Student: What surface does this minibinder cover on its target, the Protein NO VEIN C-terminal domain-containing protein from Nocardioides sp. LS1?

The target sequence is MEGRVHDDFGDEASEGSSVDTAGVSLVLDYERSCGRIPEEQAHNNPGYDVLSKDADGVVLRRIEIKSIGGAWTLFGVWMSATQLDENRTHPADFWLYVVEHADDDDAVIHRIHNPAGEATKFGFDDGWQALREPEIERDETGQALLSSTRRLLGWRKPEE

The 63-residue starting binder is GYAEMVKLLREDPEKFLEMVKEYAKGFGPKNRAEMAEHMLEFFKEQGASPELTKRLKDIFASL

This is the structural model for those sequences.
Amino acid sequence: MEGRVHDDFGDEASEGSSVDTAGVSLVLDYERSCGRIPEEQAHNNPGYDVLSKDADGVVLRRIEIKSIGGAWTLFGVWMSATQLDENRTHPADFWLYVVEHADDDDAVIHRIHNPAGEATKFGFDDGWQALREPEIERDETGQALLSSTRRLLGWRKPEE
Amino acid sequence: GYAEMVKLLREDPEKFLEMVKEYAKGFGPKNRAEMAEHMLEFFKEQGASPELTKRLKDIFASL
């Protein structure tokens, strides 16, 4: 008969993570849909949330996930110093996935490859804000006059 | 972006705080804590008043 000292502390593990759990679940589904084999990482954290491999066990992607229940806005998402260090160690296969509307049927995954290599600092990305409220001017043929760099298209889970 | 955040904080800090609160509600506890640290650093960089900084802290504490 074993005495269990920590039974009272186990109840806290289930709260407040529905947005994060949904975001991870969606990323796992996405990675599988691409033919990769994802593994969720331990909570004690090597600097990313998901390790995605091929059938031979070769690492293809080290994925940090930032999930939000609403839209990704001018206030942005942020990577820790540890996550940035991991990215700099593995620039070829490190990815930041931002999941907006993560616990909703219209969730979208935005994938950013080697984010530390694109800038010396991570901060807010206002590309989304420029696309949210465009004055969409049209030329004489009716085509929209939009900057080619202003829209990030995300992945949505297909309807079945 | 950053310039837009600076402008909003300076011109309409009440609206800035309302938008921060609404955006922060969308995060789980870990990412919300990271956002709070980032916002506090941003307020420090912009020289926000102690009163405004306390209001920011109160917002995150209420969530």

Tutor: It covers a target loop bearing L74, F75, V77 and W78, and a neighboring strand carrying E64, K66 and I68. Binder M5, F16, M19, V20, Y23 and M39 surround target F75, while binder E34 pairs with target K66. Every structure and outcome here is computed, with no experimental confirmation. Each mutant is compared with the parent, the best design so far.

Student: What happens with M19L+H38F in the binder?

Tutor: It comes out behind in the prediction. L19 in the binder's second helix still rests against target F75, and F38 in the third helix meets target W78 as histidine does. The partners are unchanged, so the contacts don't explain the loss.

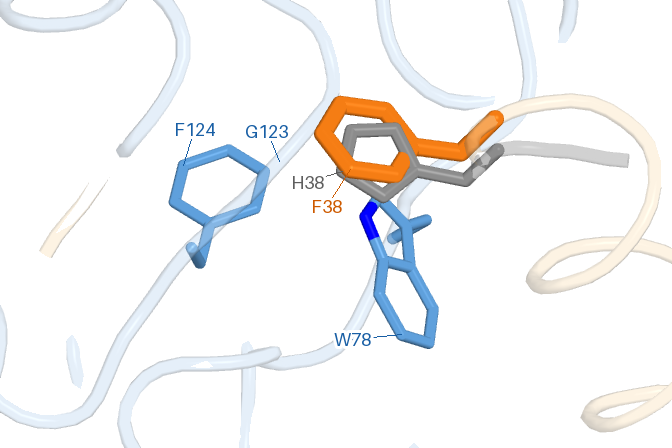
H38F near target W78 and F124, with the old side chain gray, the new one orange and target residues blue. Dashes in these pictures mark polar contacts in a single prediction; a bond that most other predictions lack is treated as absent in the text.

Student: And Y23W?

Tutor: That swap is predicted to impair binding severely. Binder Y23, in the second helix, lies against target I68, T73, F75 and G76 and hydrogen-bonds to the G76 backbone. With tryptophan, the binder has no reliable placement. The larger ring, which lacks a hydroxyl, probably fits this niche poorly.

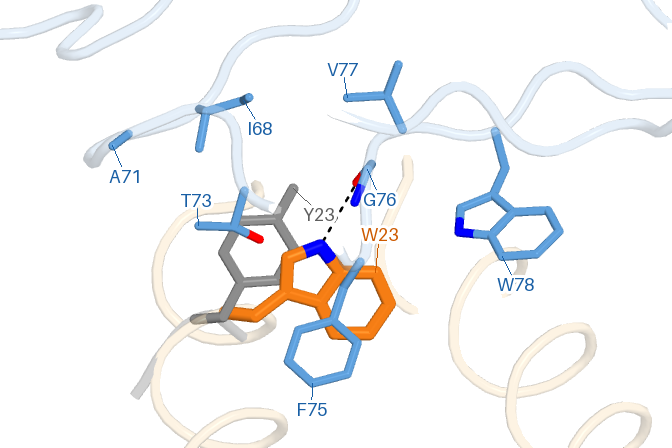
Y23W with target I68, T73, F75 and G76.

Student: How does F27N+P29D fare?

Tutor: It is computed to be unfavorable. Binder F27, in the loop after the second helix, covers target I68 and V77, whereas asparagine only grazes I68 and loses V77. D29 keeps proline's contact with target G16 and adds backbone hydrogen bonds, but brings its negative charge near target D20. Binder K30 gains salt bridges to target D49 and E64. Lost hydrophobic contact and repulsion may outweigh these gains.

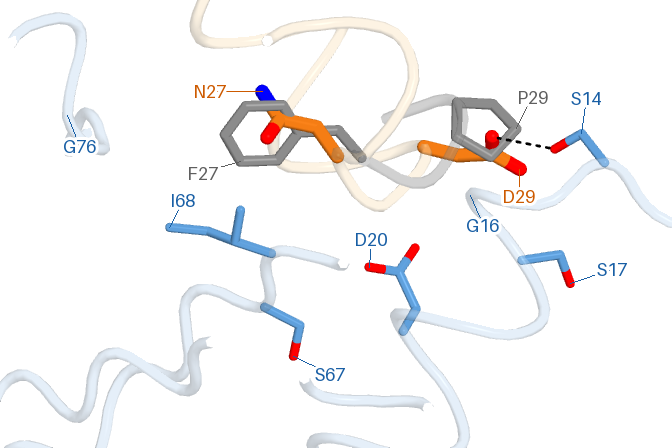
F27N+P29D with target G16, D20, S67 and I68.

Student: What about F27Y?

Tutor: The prediction puts it far behind, with no trustworthy bound arrangement. Only a hydroxyl is added, so I infer that the spot by target I68 and V77 has little room for it, or cannot satisfy a polar group.

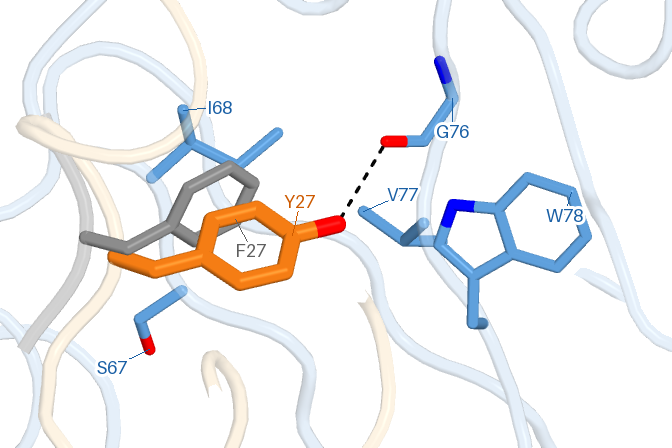
F27Y with target I68, G76 and V77.

Student: What does M5L+F16K do?

Tutor: It is predicted to be very harmful. In the parent, binder M5 in the first helix touches target L74 and F75, and binder F16 in the second also touches F75. The mutant cannot be placed with confidence. A charged lysine in that oily cluster is a plausible cause, though the leucine may contribute.

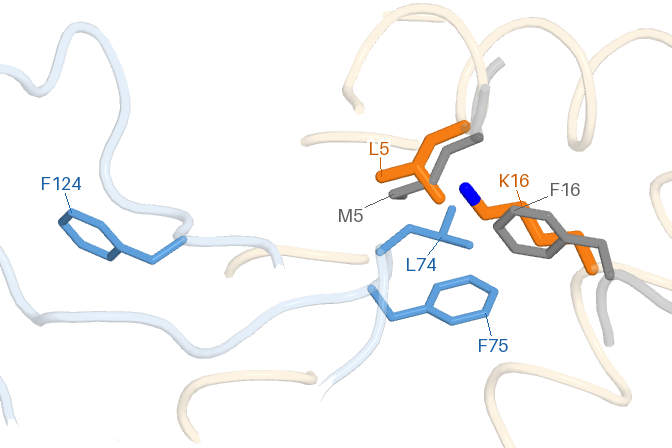
M5L+F16K with target L74, F75 and F124.

Student: And G1R, at the binder's N-terminus?

Tutor: It is predicted to impair binding. Glycine merely brushes target L74 and D126, while arginine leans on L74 and D125 and forms a salt bridge with D126. However, binder M39 loses target F75. Perhaps the new contacts at the edge draw the binder away from the central ring.

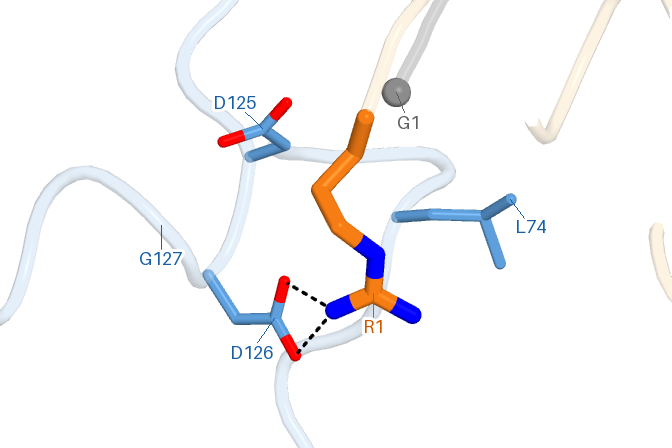
G1R with target L74, D125 and D126.

Student: How about E4R+N31I?

Tutor: This mutant is computed to be strongly unfavorable. R4, in the binder's first helix, firms up a faint contact with target L74 and pairs with target D126. In the third helix, I31 lies against target K66, replacing asparagine's light contacts with D20, K66 and S67. The added contacts don't explain the drop, although isoleucine may be ill suited to such polar neighbors.

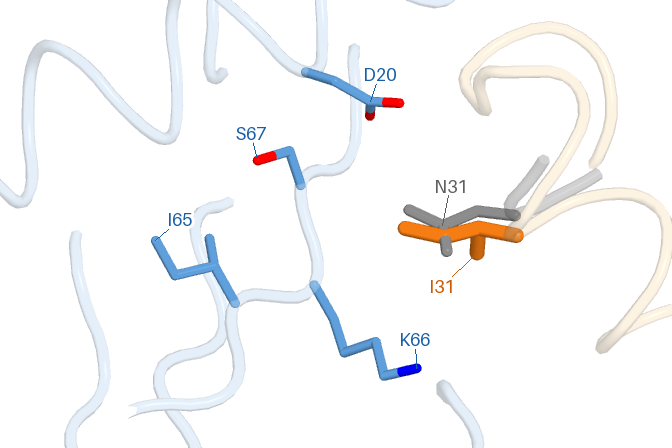
N31I with target D20, K66 and S67.

Student: What comes of G1H+F27A?

Tutor: It falls far behind in the prediction, and its position on the target is uncertain. Binder G1 has little contact to lose, whereas alanine removes the ring that covers target I68 and V77. That makes F27A the likelier cause, though the swaps aren't separated.

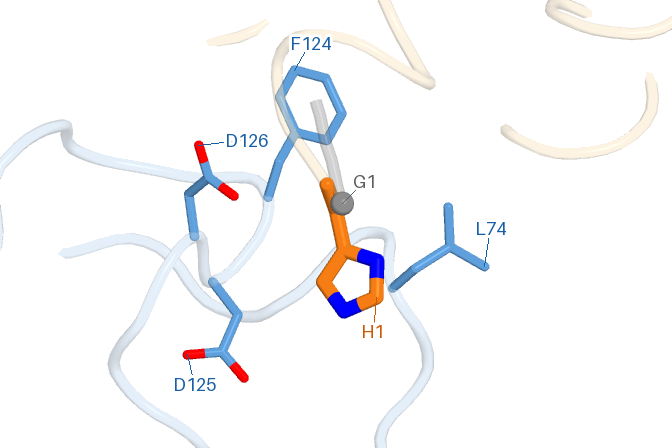
G1H with target L74, D125 and D126.

Student: And H38G?

Tutor: It is predicted to be helpful, and this mutant becomes the parent. Histidine presses against target W78, which glycine hardly reaches. Meanwhile binder K30 gains a salt bridge with target D49, and binder E34 a hydrogen bond with target Q83. Less bulk may let the third helix settle better, a reading that also fits the earlier loss with F38.

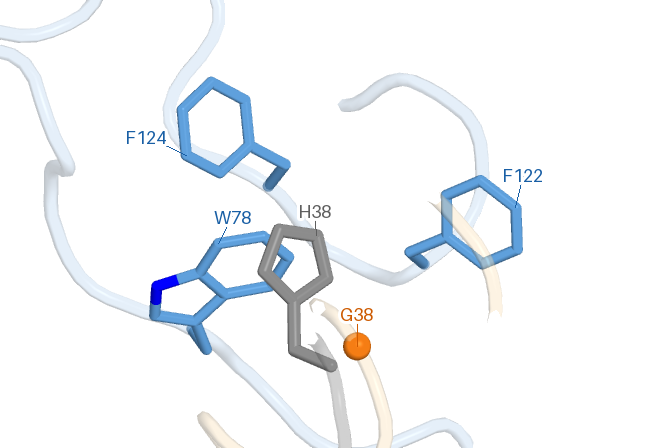
H38G with target W78, F122 and F124.

Student: What is the result of M19Q+N31D?

Tutor: The pair is predicted to improve binding, so both swaps are carried forward. Binder Q19 keeps methionine's contact with target F75. Binder N31 hydrogen-bonds to target K66 in the parent, and D31 turns that into a salt bridge, despite the nearby acids D20 and E64 on the target. Binder Y2 also gains contact with target K121. The charge pairing is an appealing explanation, but neither swap can be credited alone.

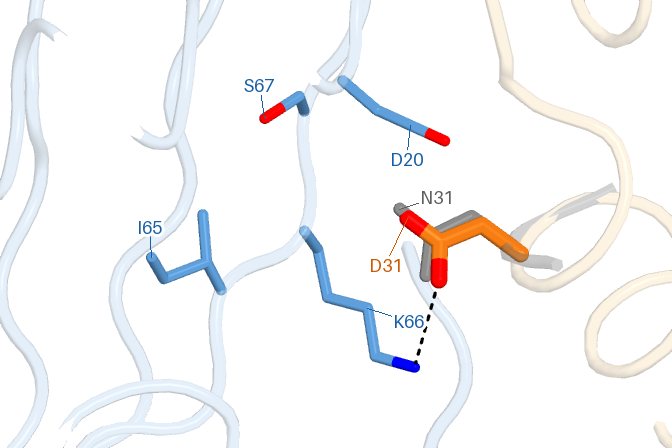
N31D with target D20, K66 and S67.

Student: What about M35A?

Tutor: It is predicted to be very harmful. Position 35, in the binder's third helix, touches target W78 with either side chain. With alanine, though, binder M5 loses W78, L8 loses F75, and Y2 loses its backbone hydrogen bond to D125. Binder Y2, M5 and F42 now meet target F124. Methionine's length probably fills space that keeps the helices in position.

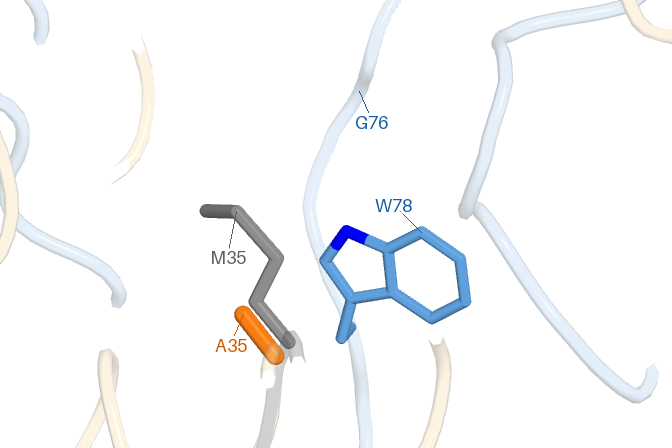
M35A with target G76 and W78.

Student: How does E18R+G26Q do?

Tutor: It comes out ahead in the prediction and takes over as parent. Both sites are in the binder's second helix, where position 18 has no lasting target contact before or after. Q26 keeps glycine's backbone hydrogen bond with target G69, rests against that residue, and adds a hydrogen bond to the G70 backbone. An amide suits exposed loop backbone, which may explain the gain, though R18 could help indirectly.

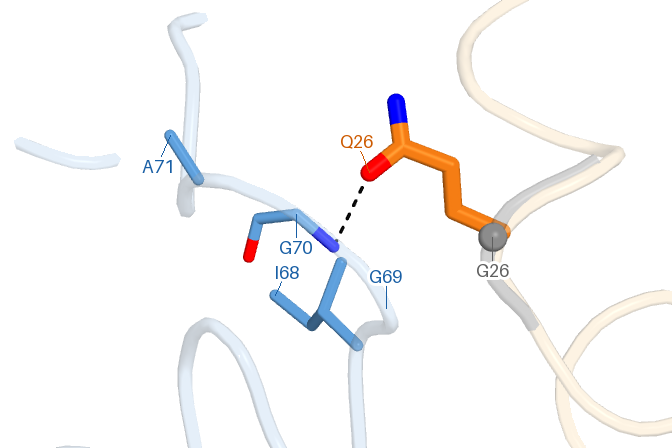
G26Q with target G69, G70 and A71.

Student: And Y2D+Y23I?

Tutor: That mutant is computed to be unfavorable. D2, in the binder's first helix, keeps tyrosine's contacts with target K121 and D125 and adds a salt bridge to K121. Binder I23 retains only target F75, giving up T73, G76 and the hydrogen bond. The shorter, branched side chain seems to cost more than the salt bridge returns.

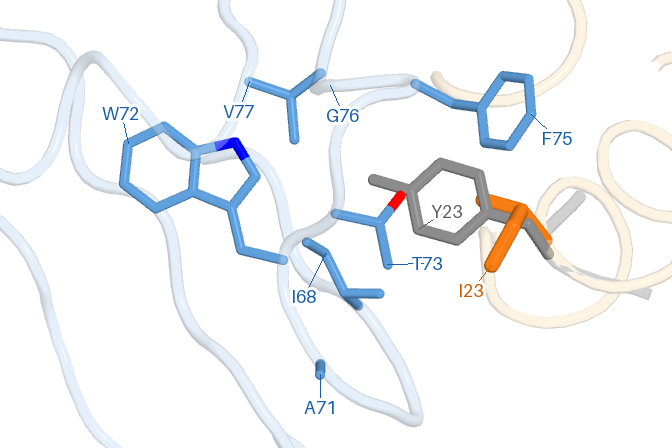
Y23I with target T73, F75 and G76.

Student: What happens with M39V+E45F?

Tutor: The prediction leaves it far behind the parent. In the binder's third helix, M39 spans target F75 and W78, but valine reaches only W78. Binder E45 forms a salt bridge with target K121, while phenylalanine finds no stable partner. Either loss could account for the result.

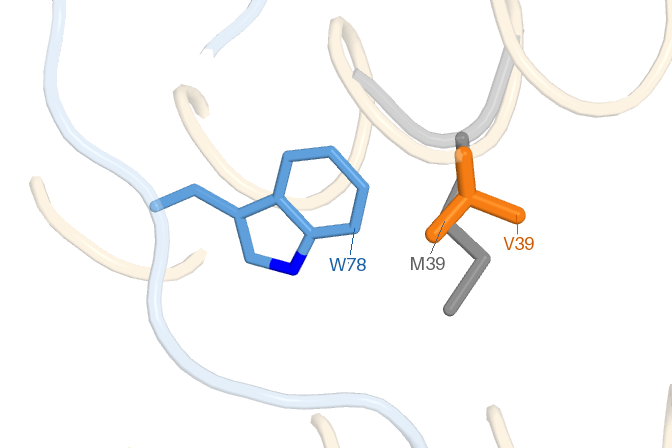
M39V with target W78, the old binder laid onto the new pose.

Student: What about E4D+Y23R?

Tutor: It is predicted to impair binding greatly. Binder position 4 only skims target L74 with either acid. R23 contacts target I68 and F75 and hydrogen-bonds to T73 and the backbones of A71, F75 and G76, but binder Q26 loses its bond to G70. A flexible, charged side chain may be a poor substitute for the ring, even with extra hydrogen bonds.

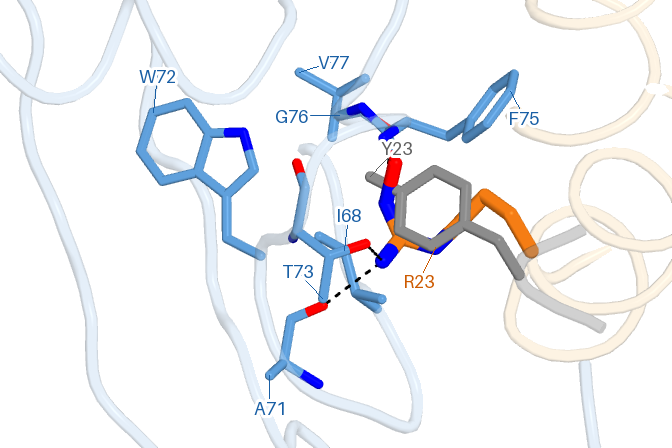
Y23R with target A71, T73, F75 and G76.

Student: How does E4I+D31E fare?

Tutor: It is computed to be highly unfavorable. Binder I4 scarcely meets target L74, like the glutamate before it. Binder E31 keeps the salt bridge with target K66, also lies against that lysine, and remains near target E64. The contacts offer no clear reason for so large a drop.

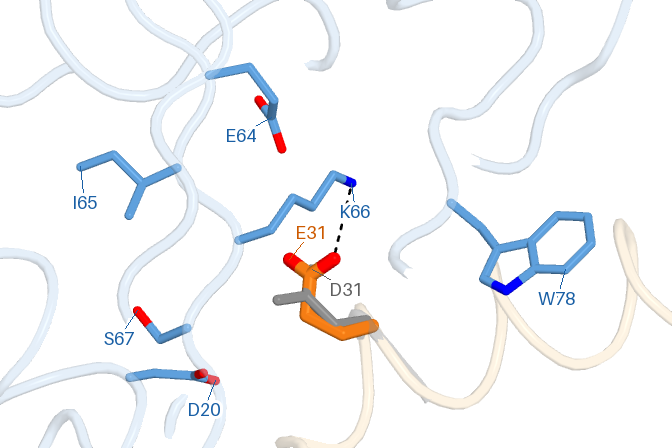
D31E with target D20, E64 and K66.

Student: And G1L+Y23F?

Tutor: This mutant is predicted to be very harmful. Binder L1 just grazes target D125, losing glycine's faint contacts with L74 and D126. F23 keeps the ring against target T73, F75 and G76 and also reaches I68, but has no hydroxyl to bond with the G76 backbone. That bond probably matters, though L1 may share the blame.

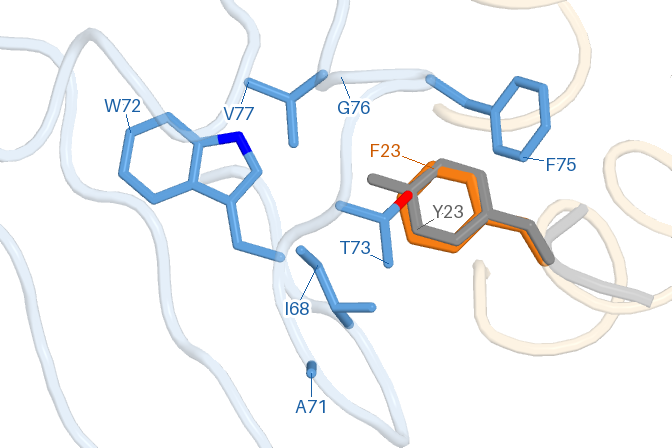
Y23F with target I68, T73, F75 and G76.

Student: Which design is best overall?

Tutor: The one carrying E18R+M19Q+G26Q+N31D+H38G. It comes out far ahead of the start in the prediction, with a confidently modelled interface.

Its sequence is GYAEMVKLLREDPEKFLRQVKEYAKQFGPKDRAEMAEGMLEFFKEQGASPELTKRLKDIFASL

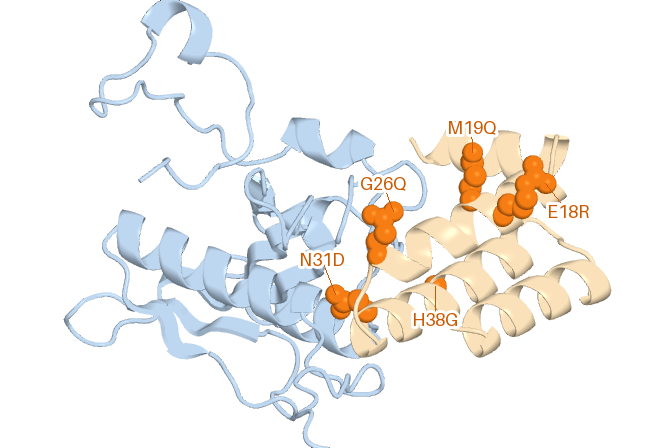
The whole final complex, with the target pale blue, the binder pale orange and side chains that differ from the start as orange spheres.

Student: So what does this target want from a binder?

Tutor: The predictions favor a largely hydrophobic cradle for target F75 and W78, built from binder M5, L8, F16, V20, M35 and M39, with glutamine accommodated at 19. They favor long side chains at 35 and 39, and glycine over histidine at 38. At binder 23, tyrosine does best, offering both a ring and a hydroxyl for the target G76 backbone. At 27, plain phenylalanine does best against target I68 and V77.

Around that center, the favored design uses polar partners: binder Q26 for the target backbone at G69 and G70, K30 for target D49 and E64, D31 and E34 for target K66, and E45 for target K121. Several of these preferences rest on paired swaps and are less certain.

The predictions argue against replacing Y23 or F27, shortening the methionines in the third helix, or putting charge at binder 16. They also give no support to reaching for target D126 with arginine at binder 1 or 4, since both mutants that form that salt bridge come out behind.